Nanobody variants against a Staphylococcus aureus DUF3895 domain-containing protein

Target sequence: KPVSIEKNISYQFLSFVEQEFIFQFIQNVNSVSVRQLCEFMIKEVGSLDKRYLTGKPHIYVHVCSYLDFLVTQGKLSYIENLDYIDRIYYIESDIS

Starting nanobody (VHH) sequence: EVQLVESGGGLVQAGGSLRLSCVASGITIDTQVLAWYRQPPGNERDWVATIVGDLTAYADSVKGRFTVSRDNAKNTLYLQMNSLEPEDTATYYCWDLLRKIWGQGTLVTVSS

Folding the sequences together gives this model.
Amino acid sequence: KPVSIEKNISYQFLSFVEQEFIFQFIQNVNSVSVRQLCEFMIKEVGSLDKRYLTGKPHIYVHVCSYLDFLVTQGKLSYIENLDYIDRIYYIESDIS
Amino acid sequence: EVQLVESGGGLVQAGGSLRLSCVASGITIDTQVLAWYRQPPGNERDWVATIVGDLTAYADSVKGRFTVSRDNAKNTLYLQMNSLEPEDTATYYCWDLLRKIWGQGTLVTVSS
């Protein structure tokens, strides 16, 4: 069953440096796997390395929240993995 | 061709200070995600600090002692290391995360 998400801006739990890192990262790729991005954040910007029993990082939901915000601004779209293990976002041009 | 060249390493006594430099060529650093890593002798490479725009993040072991900065006019990233401890002994590397480019490293030895 899908996790119910309230209309909160959960990306606010990411630090400003984490948010800026995500924004800069997507400027340099055509697509991004959220699980892979989380691993880069843990390794490279010191993001919290806490995980569910499945191995999914706790920051995953916050990163999805920030990327979803960027989708509402026309910067991204996404294709969800069929088994809900990972999301992949595609990078839109800054004109759209 | 993009290159990162570290310098400023050397031998220093515990409690001392050093400033490392990483000079970039082939890119401008004002828009880059750059990091410092260190590799203690016989160990794996450890993250030290990252700079993204004007924002910085640090490993807990170096917070309050190390400061990363950049000088865009000199196309140079700095790591100011204060209150050095023997455990800080390592080869320090500059890292361009998005281009996956390492510098050659500069050795820092902190003696007791």
């Amino acid at each position: 069953k899908p996790v119910s998400i309230e209309k909160n801006i959960s990306y606010q739990f990411l630090s400003f440096v984490e948010q800026e890192f995500i924004f800069q990262f997507i400027q340099n790729v055509n697509s991004v796997s959220v699980r892979q991005l989380c691993e880069f954040m843990i390794k490279e910007v010191g993001s919290l390395d806490k995980r569910y029993l499945t191995g999914k990082p706790h920051i995953y939901v916050h990163v999805c929240s920030y990327l979803d915000f960027l989708v509402t601004q026309g910067k991204l779209s996404y294709i969800e993995n069929l088994d809900y293990i990972d999301r992949i976002y595609y990078i839109e041009s800054d004109i759209s | 061709e993009v290159q990162l060249v570290e310098s400023g390493g050397g031998l220093v006594q515990a409690g001392g200070s050093l400033r490392l430099s990483c000079v970039a060529s082939g890119i401008t650093i004002d828009t880059q995600v750059l990091a410092w890593y260190r590799q203690p002798p016989g160990n794996e490479r450890d993250w030290v600090a990252t700079i993204v725009g004007d924002l910085t993040a640090y490993a807990d072991s170096v917070k309050g002692r190390f400061t990363v900065s950049r000088d865009n006019a000199k196309n140079t990233l700095y790591l100011q290391m204060n209150s050095l401890e023997p455990e800080d002994t390592a080869t320090y590397y500059c890292w361009d995360l998005l281009r996956k480019i390492w510098g050659q490293g500069t050795l820092v030895t902190v003696s007791s």

The site is a mostly helical face of the target, where the hydrophobic Phe16, Val17, Phe21, Phe25 and Val45 lie among the polar Glu20, Asn28, Lys43 and Glu44, with Gly46 in an adjoining loop. The starting binder meets it with all three CDRs and part of its framework: binder Tyr37 and Trp95 hydrogen-bond to target Glu44, and binder Trp47 and Thr50 bond to that residue's backbone. Numbering is sequential along each chain and follows no antibody scheme.

All structures and binding outcomes here are computed predictions, not measurements. Each variant is built on, and compared with, the best design so far, called the working design.

Variant 1. T50I and L55F both fall in CDR2. Thr50 hydrogen-bonds to the backbone of target Glu44 and rests on Val45, while Leu55 lies against the target's Phe16, Val17 and Glu20. Following these swaps, the binder is predicted to bind more weakly, and it has no reliable pose. Isoleucine lacks threonine's hydroxyl and phenylalanine needs more room than leucine, so either could be responsible.

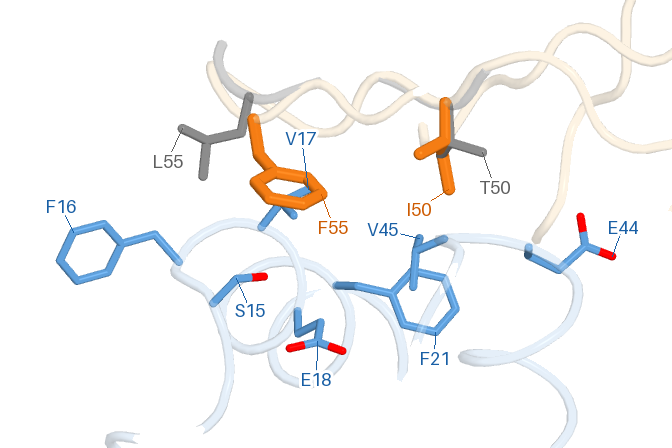
T50I and L55F overlaid on the earlier pose near target Phe16, Val17, Glu44 and Val45, with old side chains gray, new ones orange and target residues blue. Dashes in these pictures mark polar contacts in a single prediction; the discussion ignores those that don't recur across predictions.

Variant 2. V52A and L98V shorten two hydrophobic side chains. Val52 in CDR2 touches the target's Val17, Glu20 and Phe21, and Leu98 in CDR3 touches its Phe25 and Asn28. Modeling suggests that the binder loses affinity. Its placement is uncertain, but the shorter side chains may leave gaps at one or both positions.

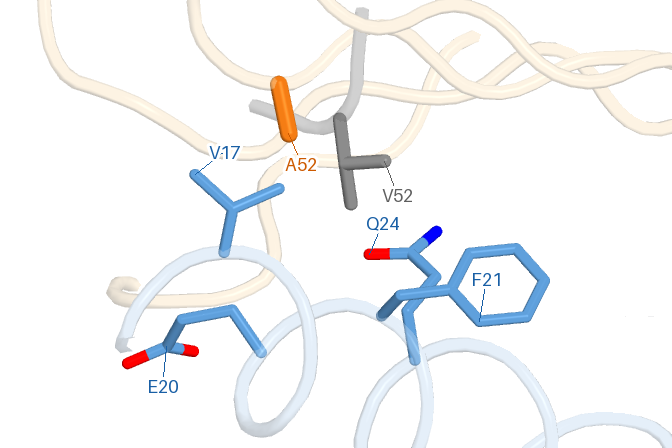
V52A beside target Val17, Glu20, Phe21 and Gln24.

Variant 3. V52N puts an amide in place of the valine that sits on target Val17, Glu20 and Phe21. The variant's predicted affinity is lower than the working design's, and no dependable pose emerges. A likely reason is that asparagine gives up water to enter a largely nonpolar contact without finding hydrogen bonds in return.

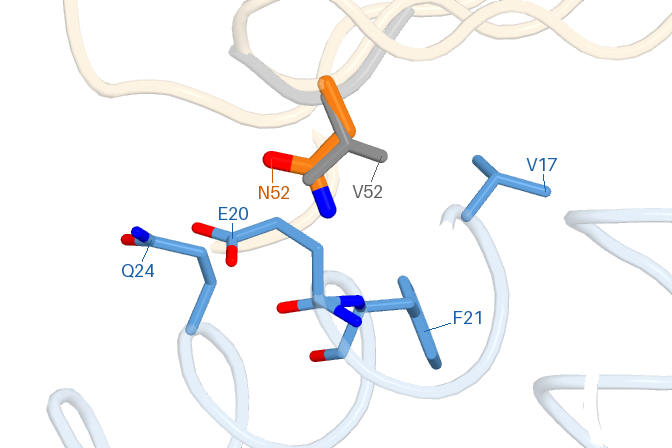
V52N superposed on the earlier pose, with target Val17, Glu20, Phe21 and Gln24.

Variant 4. V52M and L55F enlarge two CDR2 residues that share target Val17 and Glu20, with Val52 also reaching Phe21 and Leu55 reaching Phe16. The model indicates impaired binding and cannot place the binder with confidence. Both new side chains are hydrophobic, so crowding is a more plausible cause than polarity, though neither swap can be singled out.

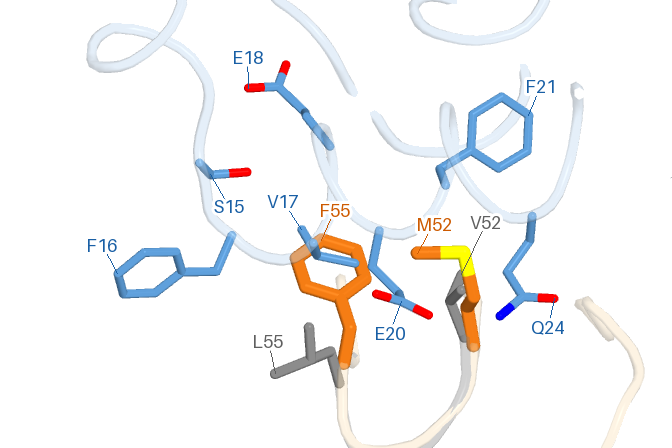
V52M and L55F overlaid on the earlier pose near target Phe16, Val17, Glu20 and Phe21.

Variant 5. V33S in CDR1 and L97D in CDR3 replace two residues that lean on target Phe21, with Leu97 also touching Glu44. Set against the working design, the computed affinity comes out behind, and the pose is unresolved. The pair removes nonpolar cover from the target's ring and may bring a negative charge close to its Glu44; either could be costly.

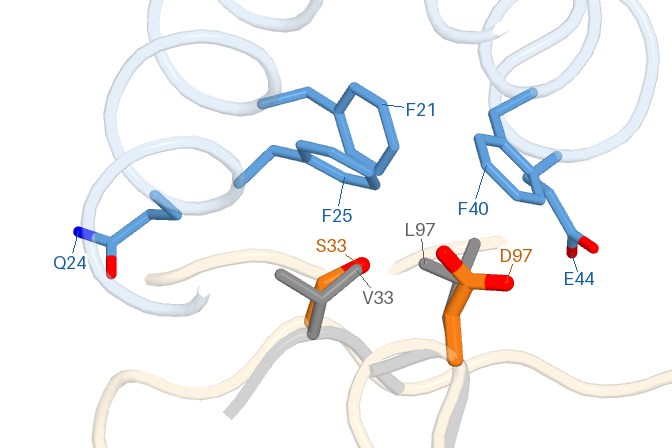
V33S and L97D on the earlier pose, with target Phe21, Phe25, Phe40 and Glu44.

Variant 6. L55I changes the branching of the side chain on target Phe16, Val17 and Glu20, and A57E lengthens and charges the one on target Val17. With these swaps, the binder is expected to bind more weakly. No trustworthy pose shows why, but isoleucine may fit less well than leucine, and glutamate is a poor partner for a valine.

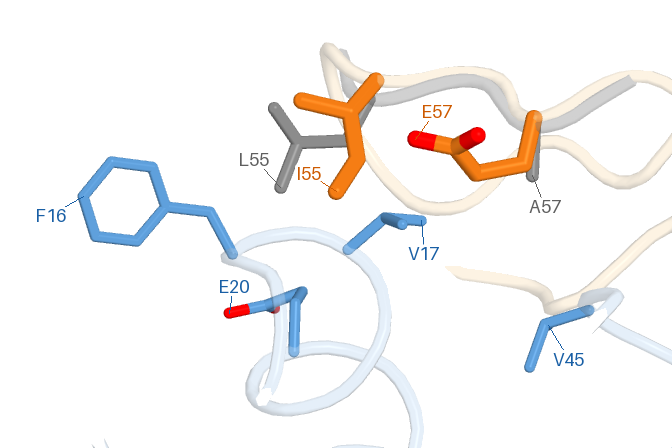
L55I and A57E superposed on the earlier pose beside target Phe16, Val17, Glu20 and Val45.

Variant 7. L97H and L98N alter neighboring CDR3 leucines, the first lying on target Phe21 and Glu44, the second on target Phe25 and Asn28. Modeling points to a loss of affinity and leaves the binder's position unclear. Both replacements are more polar, which probably suits the target's phenylalanines less well, but their separate effects are unknown.

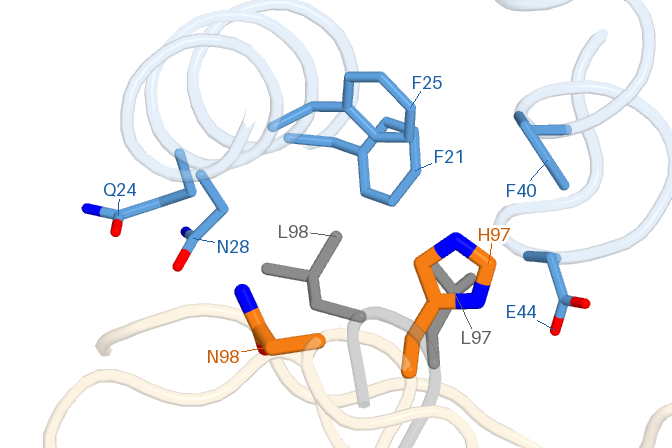
L97H and L98N overlaid on the earlier pose near target Phe21, Phe25, Asn28 and Glu44.

Variant 8. L98K places a positive charge where leucine meets target Phe25 and Asn28. Predicted affinity is lower than that of the working design, with no credible pose. Neither target residue offers a countercharge, so lysine plausibly sacrifices a nonpolar contact for little gain.

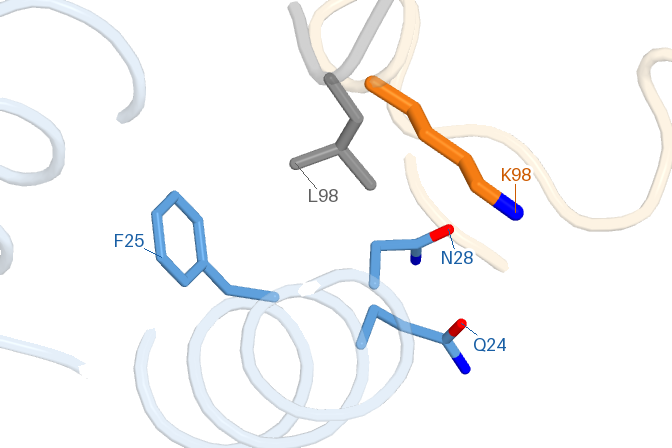
L98K on the earlier pose, with target Gln24, Phe25 and Asn28.

Variant 9. T56I changes a CDR2 threonine that only grazes target Val17. The model predicts impaired binding and does not settle on a pose. So slight a contact does not explain the result; an effect on the shape of the loop is one possibility.

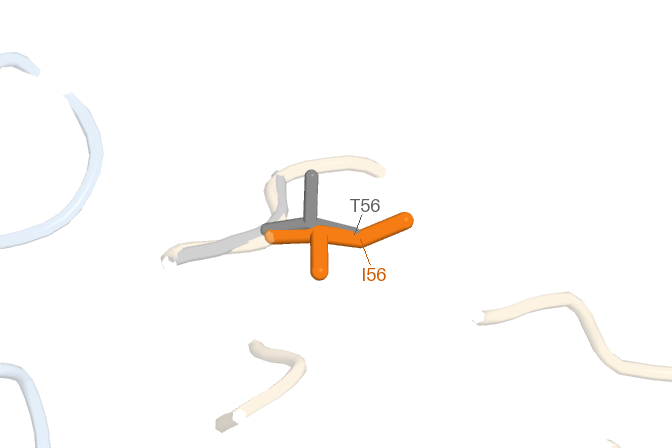
T56I superposed on the earlier pose, with no target residue near enough to be drawn.

Variant 10. L55V shortens the leucine that spans target Phe16, Val17 and Glu20. The modeled affinity falls behind the working design's, and the pose is unreliable. Valine branches right next to the backbone, as isoleucine does, and that shape may sit awkwardly at this point in CDR2.

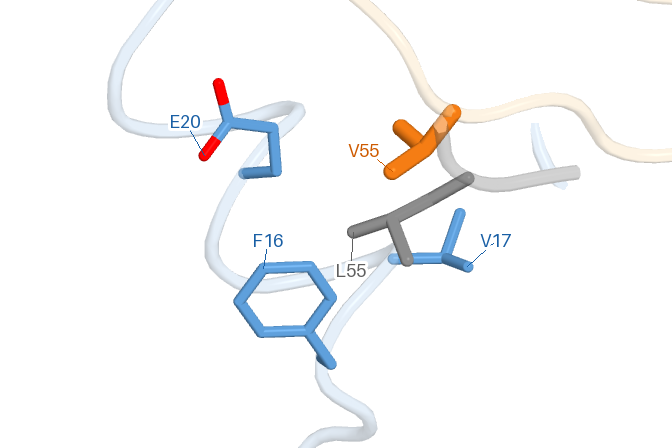
L55V beside target Phe16, Val17 and Glu20.

Variant 11. L55A trims the CDR2 side chain on target Phe16, Val17 and Glu20, while L97F puts a ring in place of the CDR3 leucine on target Phe21 and Glu44. Following these swaps, the binder is predicted to bind far more strongly. Phe97 keeps the leucine's partners and adds the target's Phe25 and Phe40. Ala55 still touches target Phe16 and Val17 but no longer Glu20, and binder Val52 loses target Val17. Fitting a ring among the target's phenylalanines is an appealing explanation, although neither swap is tested alone. Both are carried into the new working design.

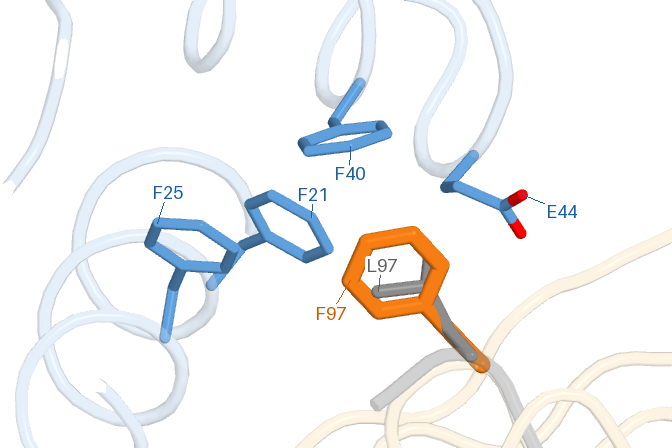
L97F with target Phe21, Phe25, Phe40 and Glu44.

Variant 12. A57F adds a ring where Ala57 now meets target Val17 and Val45, and F97A removes the ring lying against target Phe21, Phe25, Phe40 and Glu44. Modeling suggests a large loss of affinity, with no convincing pose. The pair may overfill a tight space under CDR2, empty a roomy one under CDR3, or do both.

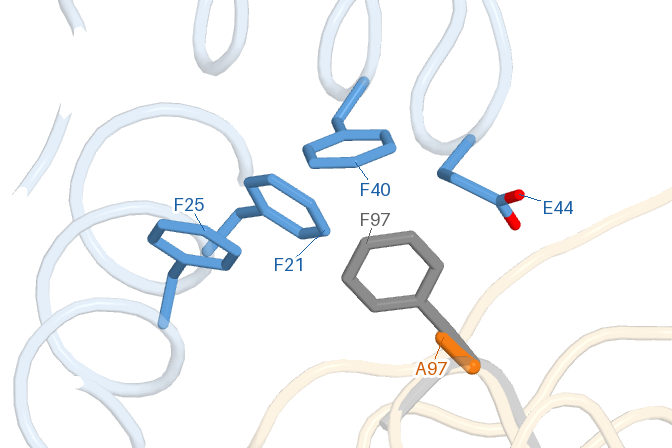
F97A overlaid on the earlier pose beside target Phe21, Phe25, Phe40 and Glu44.

Variant 13. V52M and L98V act on Val52, now against target Glu20, Phe21 and Gln24, and on Leu98, now against target Asn28. The predicted affinity is much lower than the working design's, and the binder cannot be placed reliably. Methionine may be too long or valine too short. Each has appeared in an earlier pair predicted to bind more weakly, but neither is isolated.

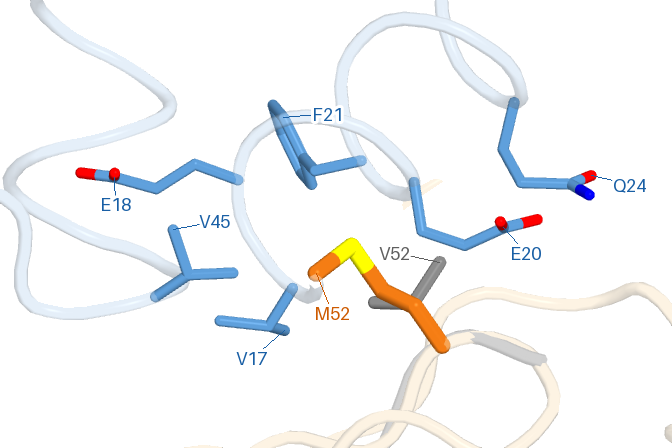
V52M on the earlier pose near target Val17, Glu20, Phe21 and Gln24.

Variant 14. A55V and F97W enlarge the alanine on target Phe16 and Val17 and the ring on target Phe21, Phe25, Phe40 and Glu44. The model indicates severely impaired binding, and the pose is doubtful. Tryptophan may exceed the space available, but valine at position 55 was unfavorable in variant 10, so the larger ring need not be the cause.

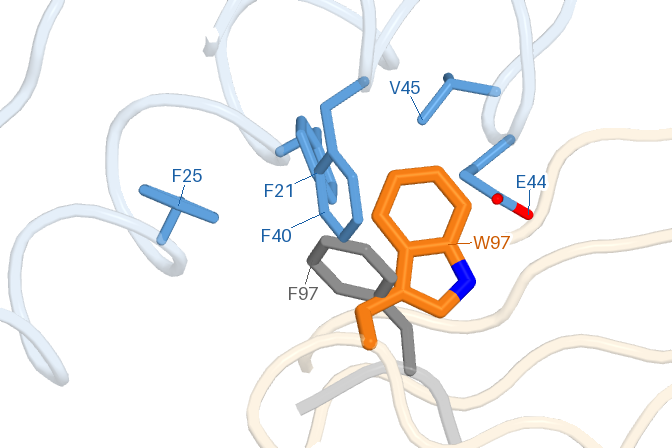
F97W among target Phe21, Phe25, Phe40, Glu44 and Val45.

Variant 15. L98Q gives an amide to the CDR3 position that touches target Asn28. Its computed affinity comes out far behind the working design's, without a dependable pose. Two amides could in principle hydrogen-bond, yet this result and that of L98K suggest that position 98 needs a nonpolar side chain.

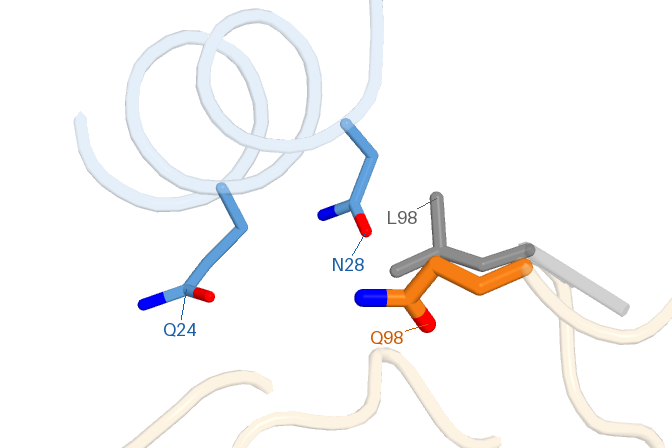
L98Q superposed on the earlier pose with target Gln24 and Asn28.

Variant 16. Q32K changes a CDR1 residue with no consistent target contact, and A57N changes the alanine on target Val17 and Val45. After these swaps, the binder is expected to bind much more weakly. Lys32 just brushes target Gln24, and Asn57 hydrogen-bonds to the backbone of target Val45. The backbone of binder Thr31 also gains a bond to target Gln24, and binder Val52 regains target Val17. These gains do not account for the drop. Burying an amide between valines may cost more than its bond returns, though the lysine could also contribute.

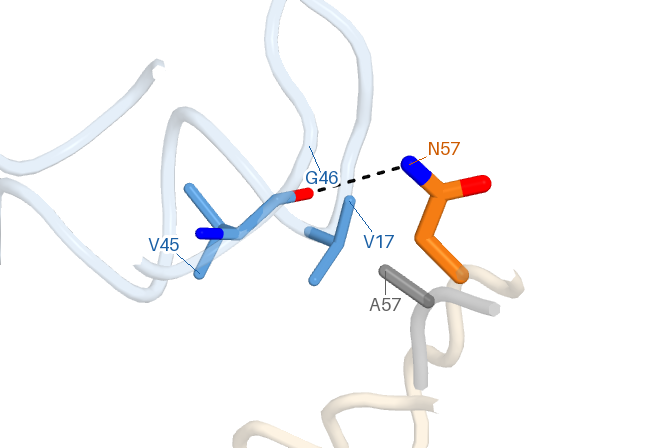
A57N beside target Val17, Val45 and Gly46.

Variant 17. A55E puts a negative charge where alanine touches target Phe16 and Val17. Modeling suggests that the binder loses a great deal of affinity. It adopts a different pose, in which Glu55 contacts the target's Tyr52, hydrogen-bonds to its Thr54, and lies against its Lys56 in a salt bridge. The original patch, nonpolar and close to target Glu20, probably disfavors a carboxylate, and the pairing found elsewhere does not appear to compensate.

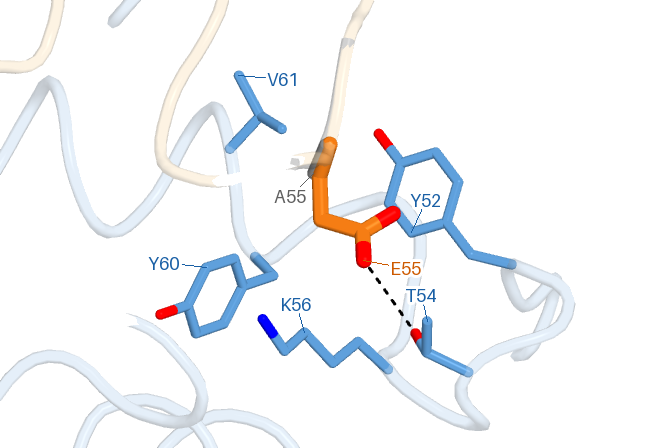
A55E with the old binder laid onto the new pose, near target Tyr52, Thr54 and Lys56.

Variant 18. V33I adds one carbon to the CDR1 valine resting on target Phe21. Predicted affinity is higher than that of the working design. Ile33 stays on target Phe21 and also reaches Gln24. As the only change, it earns the credit, probably by filling a little more space while staying nonpolar and branched. V33I joins the working design.

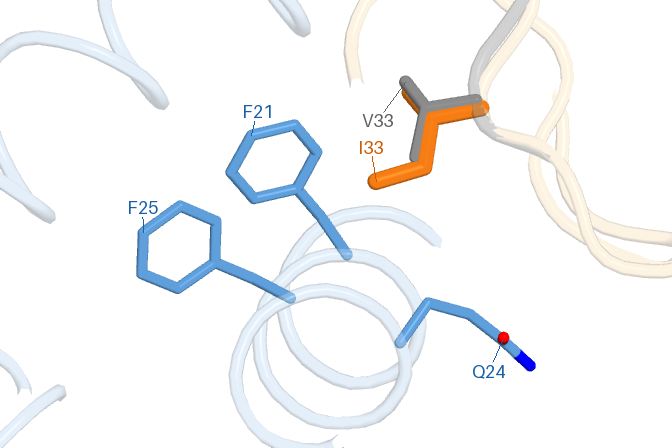
V33I with target Phe21, Gln24 and Phe25.

Variant 19. G53N adds a side chain to a CDR2 glycine that skims target Glu20, and L98M replaces the leucine on target Asn28. The model indicates essentially unaltered binding. Asn53 makes only glancing contact with target Glu20 and Gln24, while Met98 touches target Phe25 as well as Asn28. Methionine seems to preserve the nonpolar character of position 98, although the two swaps could offset each other. Neither is kept.

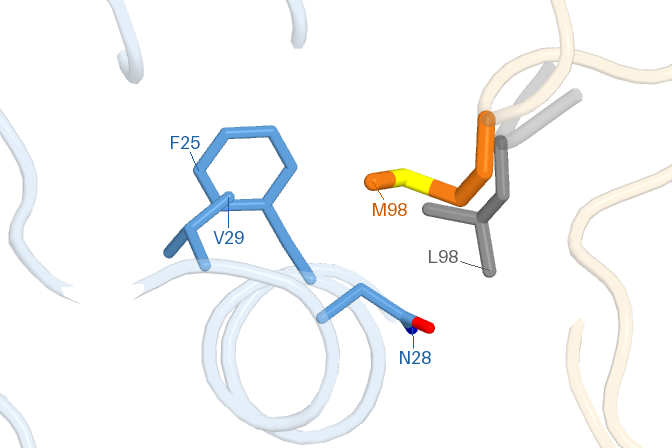
L98M beside target Phe25, Asn28 and Val29.

The best design overall is variant 18, which carries V33I, L55A and L97F. It is predicted to bind far more strongly than the starting nanobody, with moderate confidence in the modeled interface.

Final sequence: EVQLVESGGGLVQAGGSLRLSCVASGITIDTQILAWYRQPPGNERDWVATIVGDATAYADSVKGRFTVSRDNAKNTLYLQMNSLEPEDTATYYCWDFLRKIWGQGTLVTVSS

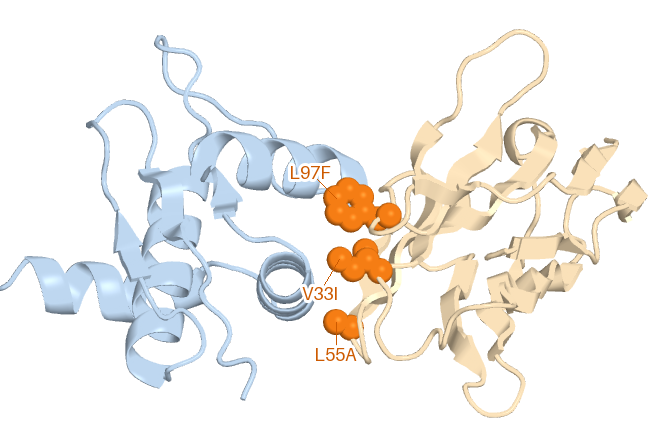
The whole final complex, with the target pale blue, the binder pale orange and the side chains that differ from the start as orange spheres.

The predictions favor close nonpolar packing around the target's Phe21, alongside hydrogen bonds to its Glu44. Binder Phe97 lies against both and extends to target Phe25 and Phe40, while Ile33 and Val52 cover target Phe21 and Gln24. The preferred set is therefore phenylalanine at 97, isoleucine at 33 and a compact valine at 52. Alanines at binder positions 55 and 57 suit the patch formed by target Phe16, Val17 and Val45, though the benefits of Ala55 and Phe97 are seen only together. Position 98 appears to want a fairly long nonpolar side chain, leucine or perhaps methionine. Binder Tyr37, Trp47, Thr50 and Trp95 keep their hydrogen bonds to target Glu44 or its backbone and are sensible to retain, although none is varied alone.

The predictions argue against polar or charged side chains at the binder's packing positions, most directly Asn52, Glu55, Lys98 and Gln98, and also against Val55 and Ile56. Added bulk at binder positions 52, 55 and 57, or a ring larger than phenylalanine at 97, looks unpromising, but that evidence comes from paired swaps. A new hydrogen bond or salt bridge is not in itself a sign of better predicted binding to this target.